Side-chain swaps in a nanobody against a bacterial methyltransferase-domain protein

The target is a bacterial release factor glutamine methyltransferase N-terminal domain-containing protein, possibly just one domain of it: MEPIARTIQLLATRITSEGFGDDSLDLLVIAHAARDLHVNEILVQVMVDDHEPEVARERAFAVVARTICAASDRHRTLEEPVERPLVTAC

The starting binder is a 118-residue nanobody: EVQLVESGGGLVQPGRSLTLSCAASGFTVSNTAMGWYRQAPGKQRELVAAIYSDLTYYADSVKGRFTISRDNAKNSIYLQMNSLRPEDTALYYCAALVRTGESNRYYWGQGTQVTVSS

Here is the predicted structure of the unmutated complex.
């Protein structure tokens, strides 16, 4: 879970500065984790589909990322968030 | 040192097949997200196929024609390309997202050219 949370944070930072880009292996790692947690398959498909509008992909990523991070946080004190455009929970 | 070495590119006629190989060193492919990207002149680089754990991904333009596979004993991944079309012409790159300490880093091969022409 820790490596996945770091992957989520690094990708969220890159999306904020550069958009999704064409380097999608991070998304495959995240999609694998999301499917293990039974995240809505439609959201996973939108997130990984480079033919979807970037805004839709960003929204799907945010929901997927929050779901993965929430699963890792059930035994942790909530961190003081600094809100970013996409994801801050990790 | 992480290295990715592609091979298997060439000139082929439409409708024919090629198999690309990517030999990895410096990390183990079995638990590493890896994939094949391609870039044609004047176009953006695109992910063609990827493999991680028991998951695979294919771009819509290659589904049913291309197959990615992994051979852990040879520490390699492959792209079987069937029913090749002129629009598949591109420089094909192997890529890996390798865990380095607390983070993941992208590593890229030098690319292997595939040209599909009558």
């Amino acid at each position: 879970m820790e490596p996945i949370a770091r992957t989520i944070q690094l990708l969220a930072t890159r999306i904020t500065s550069e958009g999704f880009g064409d380097d999608s292996l991070d998304l495959l790692v995240i999609a694998h984790a999301a499917r293990d947690l039974h995240v809505n398959e439609i959201l996973v498909q939108v997130m990984v589909d480079d033919h979807e509008p970037e805004v839709a992909r960003e929204r799907a990523f945010a929901v997927v990322a929050r779901t993965i991070c929430a699963a890792s946080d059930r035994h942790r004190t909530l961190e003081e968030p600094v809100e970013r455009p996409l994801v801050t929970a990790c | 040192e992480v290295q990715l070495v592609e091979s298997g590119g060439g000139l082929v006629q439409p409708g024919r097949s090629l198999t690309l190989s990517c030999a990895a060193s410096g990390f183990t492919v079995s638990n590493t997200a890896m994939g094949w990207y391609r870039q044609a002149p004047g176009k953006q680089r695109e992910l063609v196929a990827a493999i991680y754990s028991d998951l695979t991904y294919y771009a819509d333009s290659v589904k049913g024609r291309f197959t990615i596979s992994r051979d852990n004993a040879k520490n390699s991944i492959y792209l079987q390309m069937n029913s090749l079309r002129p629009e598949d012409t591109a420089l094909y790159y192997c890529a890996a997202l390798v865990r380095t300490g607390e983070s993941n880093r992208y590593y890229w091969g030098q690319g292997t050219q595939v040209t599909v022409s009558s």

The site is mostly helical. At the start, binder Y52 and L55 in CDR2 cover a patch formed by target L28, V29 and H32. In CDR3, L97 and Y106 lie against target L25 and D26, while R99 and N104 reach target P3 and T7. Numbering runs sequentially along each chain and follows no antibody scheme.

Every structure and outcome here is computed, with nothing measured in a lab. Each design is built from and compared with the parent, the best sequence so far.

1. M34V changes a CDR1 methionine that only grazes target L25. In this variant, the predicted interaction is strengthened, and it becomes the parent. Valine makes the same faint contact, so the contacts do not explain the gain.

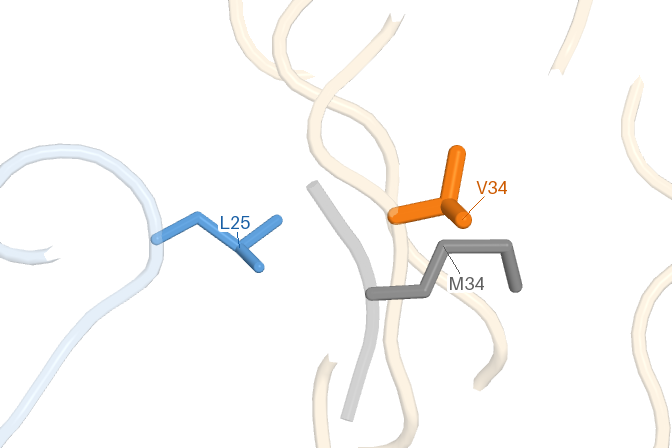
M34V beside target L25, with the old side chain gray, the new one orange and the target blue. In every panel, a dashed line is a polar contact in that particular model; the discussion ignores those that don't recur across predictions.

2. Y57K replaces a CDR2 tyrosine that rests on and hydrogen-bonds to target D23. Binding is expected to improve, and the swap is kept. Lysine forms salt bridges with target D23 and D50 and bonds to the backbone of target V48, while binder L55 gains contact with target A31. A flexible positive side chain probably suits this acidic corner.

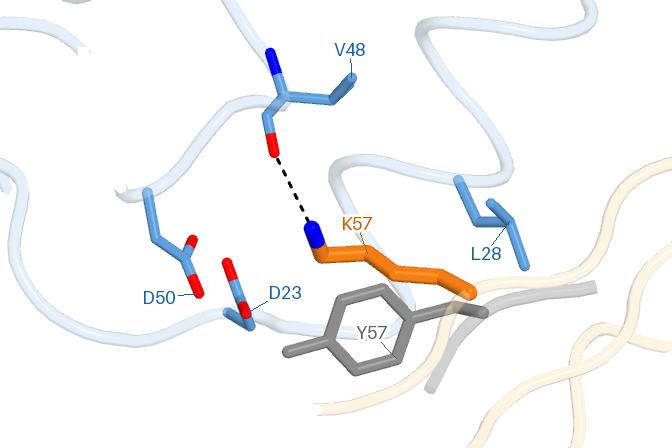
Y57K with target D23, L28, V48 and D50.

3. R99I+G101D alters CDR3, where arginine leans on target P3 and glycine has no lasting contact. With both swaps, predicted binding is far better, and they carry forward. I99 sits against target V29, and the backbone of binder T100, D101 and S103 now hydrogen-bonds to target R6, as does N104. Binder Y106 loses its bond to the backbone of target D26. The loop seems to settle around R6, though neither swap can take sole credit.

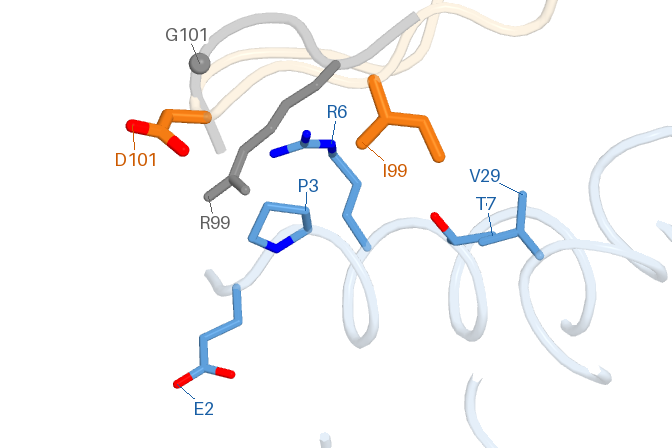
R99I+G101D with target E2, P3, R6, T7 and V29.

4. Y52R+Y106R replaces one tyrosine on target L28, V29 and H32, and another that lies on target L25 and D26 and bonds to the latter. The prediction flags an affinity gain, making this the parent. R52 gives up V29 but hydrogen-bonds to H32, R106 forms a salt bridge with D26, and framework Y37 gains a bond to target D22. These polar contacts may together outweigh the lost packing.

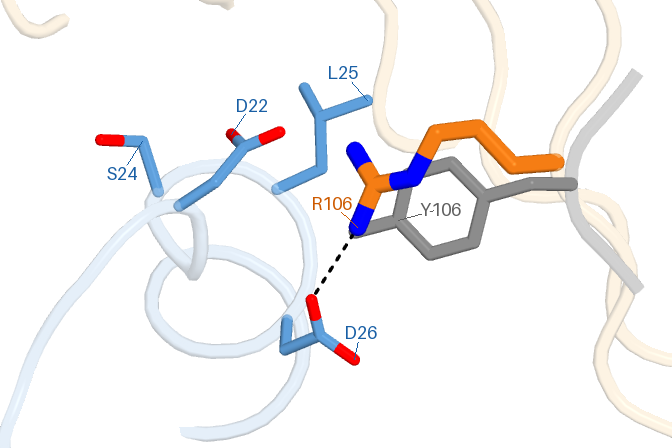
Y106R with target D22, S24, L25 and D26.

5. I51L changes a CDR2 residue that just brushes target L28. The modelled interaction is preserved, and the parent stays. Leucine is equally peripheral, and its similar size and hydrophobicity probably make it an easy substitute.

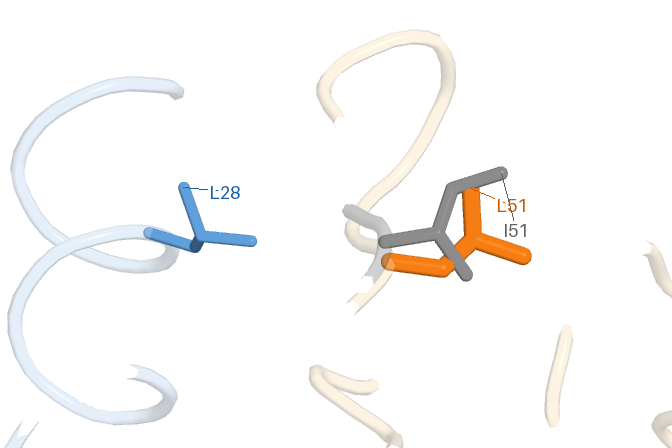
I51L beside target L28.

6. A50I+S103D changes a CDR2 alanine close to target L25 and L28, and a CDR3 serine whose backbone bonds to target R6. Expected binding is greatly diminished, so the pair is dropped. No reliable pose emerges. Crowding at binder position 50 is plausible, but aspartate could also disturb CDR3.

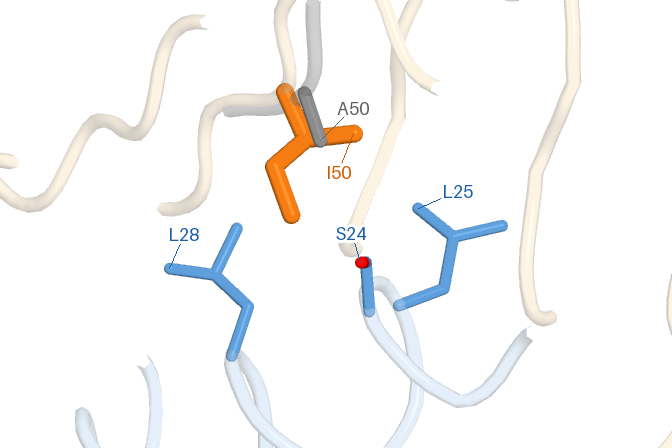
A50I with target S24, L25 and L28.

7. V34M+R52Y restores two starting residues, replacing the valine near target L25 and the arginine on target L28 and H32. Predicted binding is comparable, and the parent stands. Y52 trades the H32 hydrogen bond for contact with target V29, and framework R45 gains a salt bridge to target D22. Such exchanges may balance, suggesting that neither V34 nor R52 is essential here.

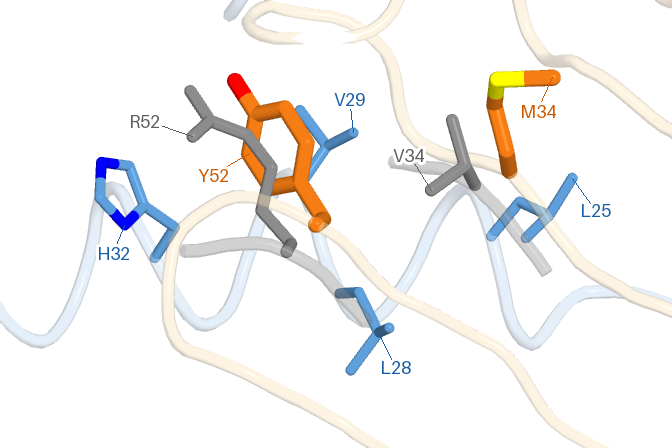
V34M+R52Y with target L25, L28, V29 and H32.

8. I51D+R106F replaces the isoleucine near target L28 and the arginine paired with target D26. The prediction flags a large affinity loss, and both swaps are discarded. The binder cannot be placed with confidence. Aspartate may bury a charge in the nanobody's core, though phenylalanine could share the blame.

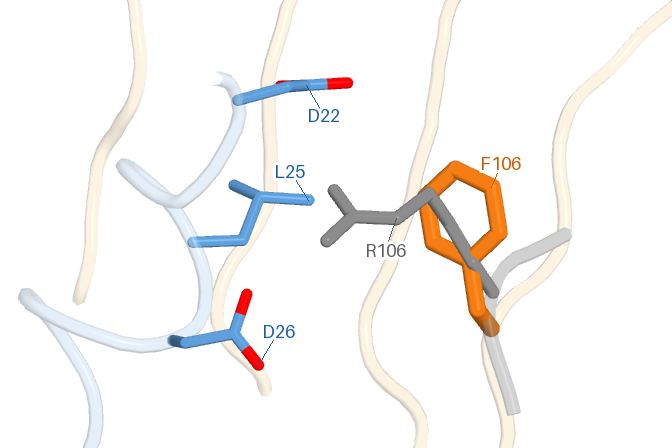
R106F laid onto the parent's pose, with target D22, L25 and D26.

9. N104S shortens a CDR3 residue that hydrogen-bonds to target R6 and T7 and rests on target L10. In this variant, the predicted interaction is greatly weakened, so N104 stays. Serine only skims target T7, L11 and R14, and bonds from binder Y37, K57 and T100 to target D22, S24 and R6 disappear. Asparagine's longer amide side chain probably anchors the loop and helps position the whole binder.

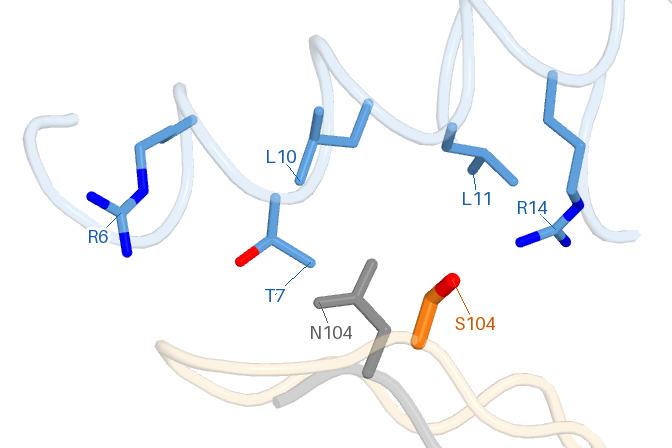
N104S with target R6, T7, L10, L11 and R14.

10. A33W enlarges a CDR1 alanine that sits against target L25. Expected binding falls sharply, and the swap is dropped. There is no trustworthy pose to inspect, but tryptophan is probably too large for the space.

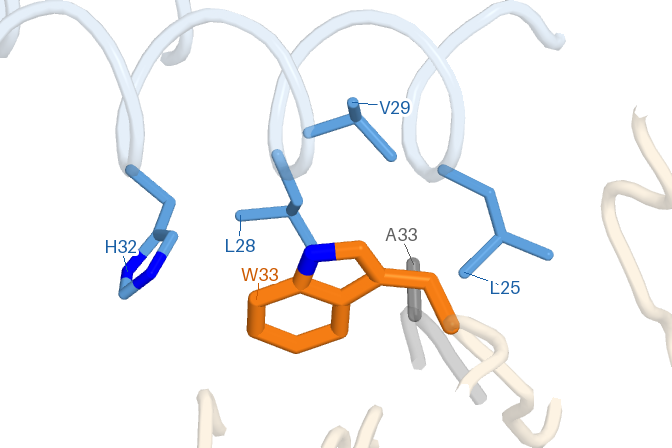
A33W with target L25, L28, V29 and H32.

11. S103T+N104S changes neighbours that both bond to target R6, with N104 also engaging target T7 and L10. Predicted binding is far poorer, leaving the parent in place. Both new residues merely graze T7, and the same bonds vanish elsewhere as in design 9. N104S alone could account for this, so little can be said about threonine.

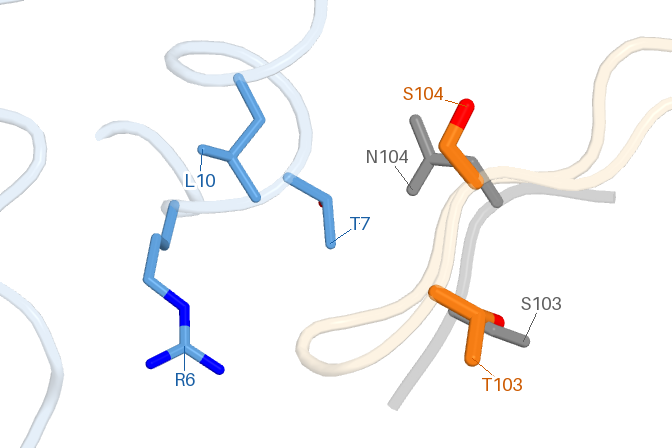
S103T+N104S with target R6, T7 and L10.

12. L55W+N104Y puts aromatic rings in place of the leucine on target A31, H32 and R35 and the asparagine on target R6, T7 and L10. The prediction flags an affinity loss, and neither swap is kept. The pose shifts: W55 lies on target L28, V29 and H32, and binder R52 loses its H32 bond. Y104 touches T7 and L10 without asparagine's hydrogen bonds. Either swap could be responsible.

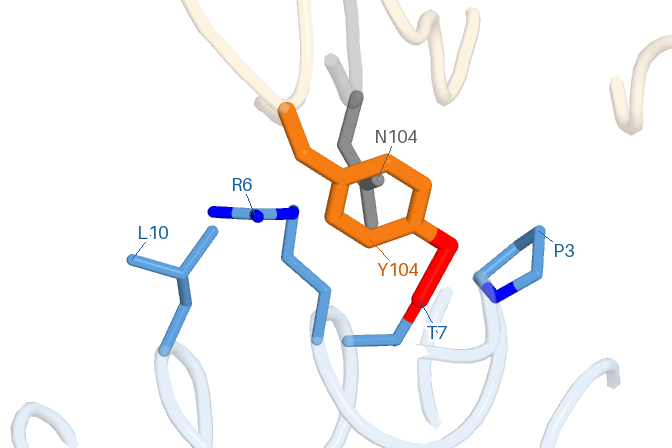
N104Y with target P3, R6, T7 and L10.

13. D101R reverses the charge of a CDR3 residue whose backbone bonds to target R6. The modelled interaction is weakened, so D101 stays. The backbone bond survives, leaving no lost contact to blame. Repulsion between the new arginine and R6 is a plausible cause.

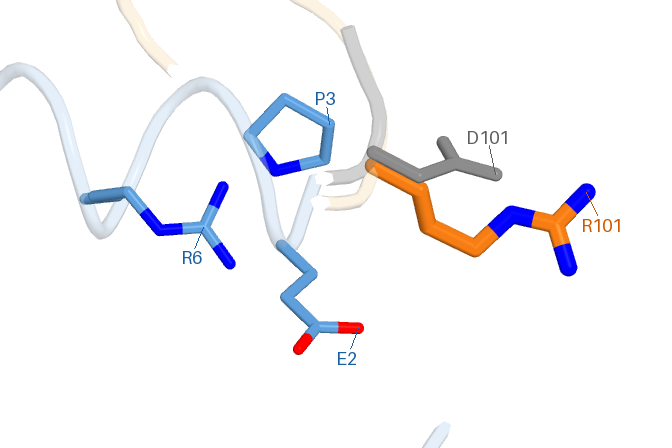
D101R with target E2, P3 and R6.

14. A50Y+E102D changes the alanine near target L25 and L28 and a CDR3 glutamate that scarcely reaches target R6. Binding is expected to be much diminished, and the pair is set aside. No dependable pose results. As in design 6, extra bulk at binder position 50 is the suspect, although it is never tested alone.

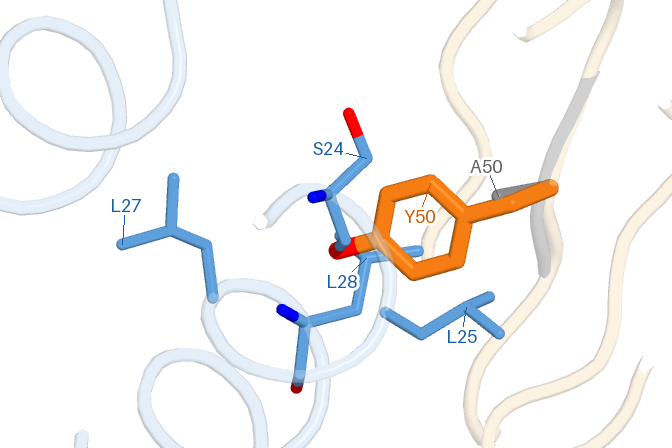
A50Y laid onto the parent's pose, with target S24, L25, L27 and L28.

15. L55I reshapes the CDR2 side chain lying on target A31, H32 and R35. With this swap, predicted binding is comparable, and the parent is retained. Isoleucine keeps those contacts and adds target L28, suggesting that either branched hydrophobic shape fits.

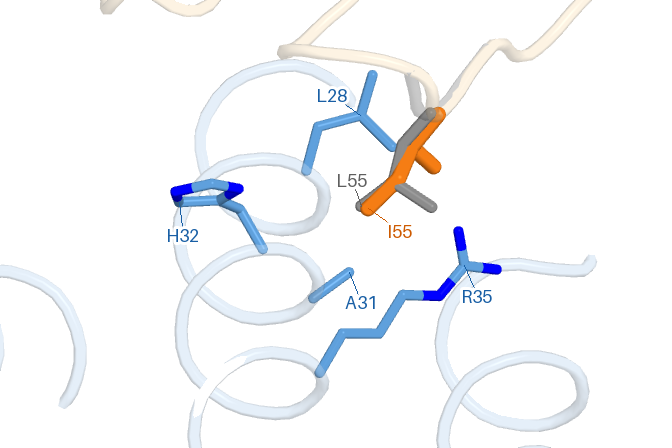
L55I with target L28, A31, H32 and R35.

16. R106V replaces the CDR3 arginine that forms a salt bridge with target D26. The prediction flags essentially no change in affinity, and the parent stays. Valine makes no stable target contact, so the bridge seems dispensable, perhaps because pairing those charges barely repays the cost of shedding their water.

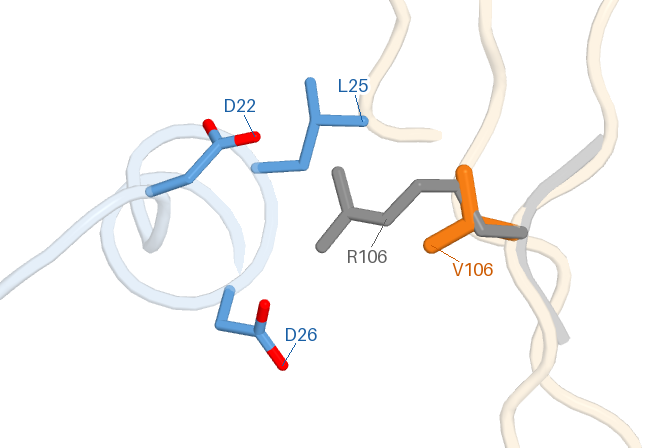
R106V with target D22, L25 and D26.

The best overall is design 4, which carries M34V+Y52R+Y57K+R99I+G101D+Y106R and is predicted to bind far better than the start, with a confidently modelled interface: EVQLVESGGGLVQPGRSLTLSCAASGFTVSNTAVGWYRQAPGKQRELVAAIRSDLTKYADSVKGRFTISRDNAKNSIYLQMNSLRPEDTALYYCAALVITDESNRRYWGQGTQVTVSS

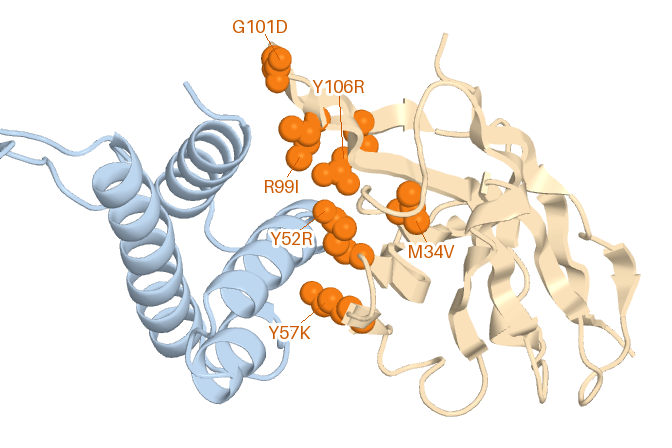
The final complex, with the target pale blue, the binder pale orange and the side chains that differ from the start as orange spheres.

For this target, the predictions favor a compact hydrophobic centre with polar anchors around it. Binder A33, L97 and I99 cover target L25 and V29, arginine or tyrosine at 52 covers target L28 and H32, and leucine or isoleucine serves at 55. On one side, lysine at 57 complements target D50. On the other, the CDR3 backbone gathers around target R6, with asparagine preferred at 104 and aspartate preferred over arginine at 101. Position 106 can do without its salt bridge.

The predictions argue against tryptophan at binder position 33, shortening N104 and placing a positive charge at 101. Bulk at 50 and a charge at 51 also look risky, though that evidence comes only from paired swaps.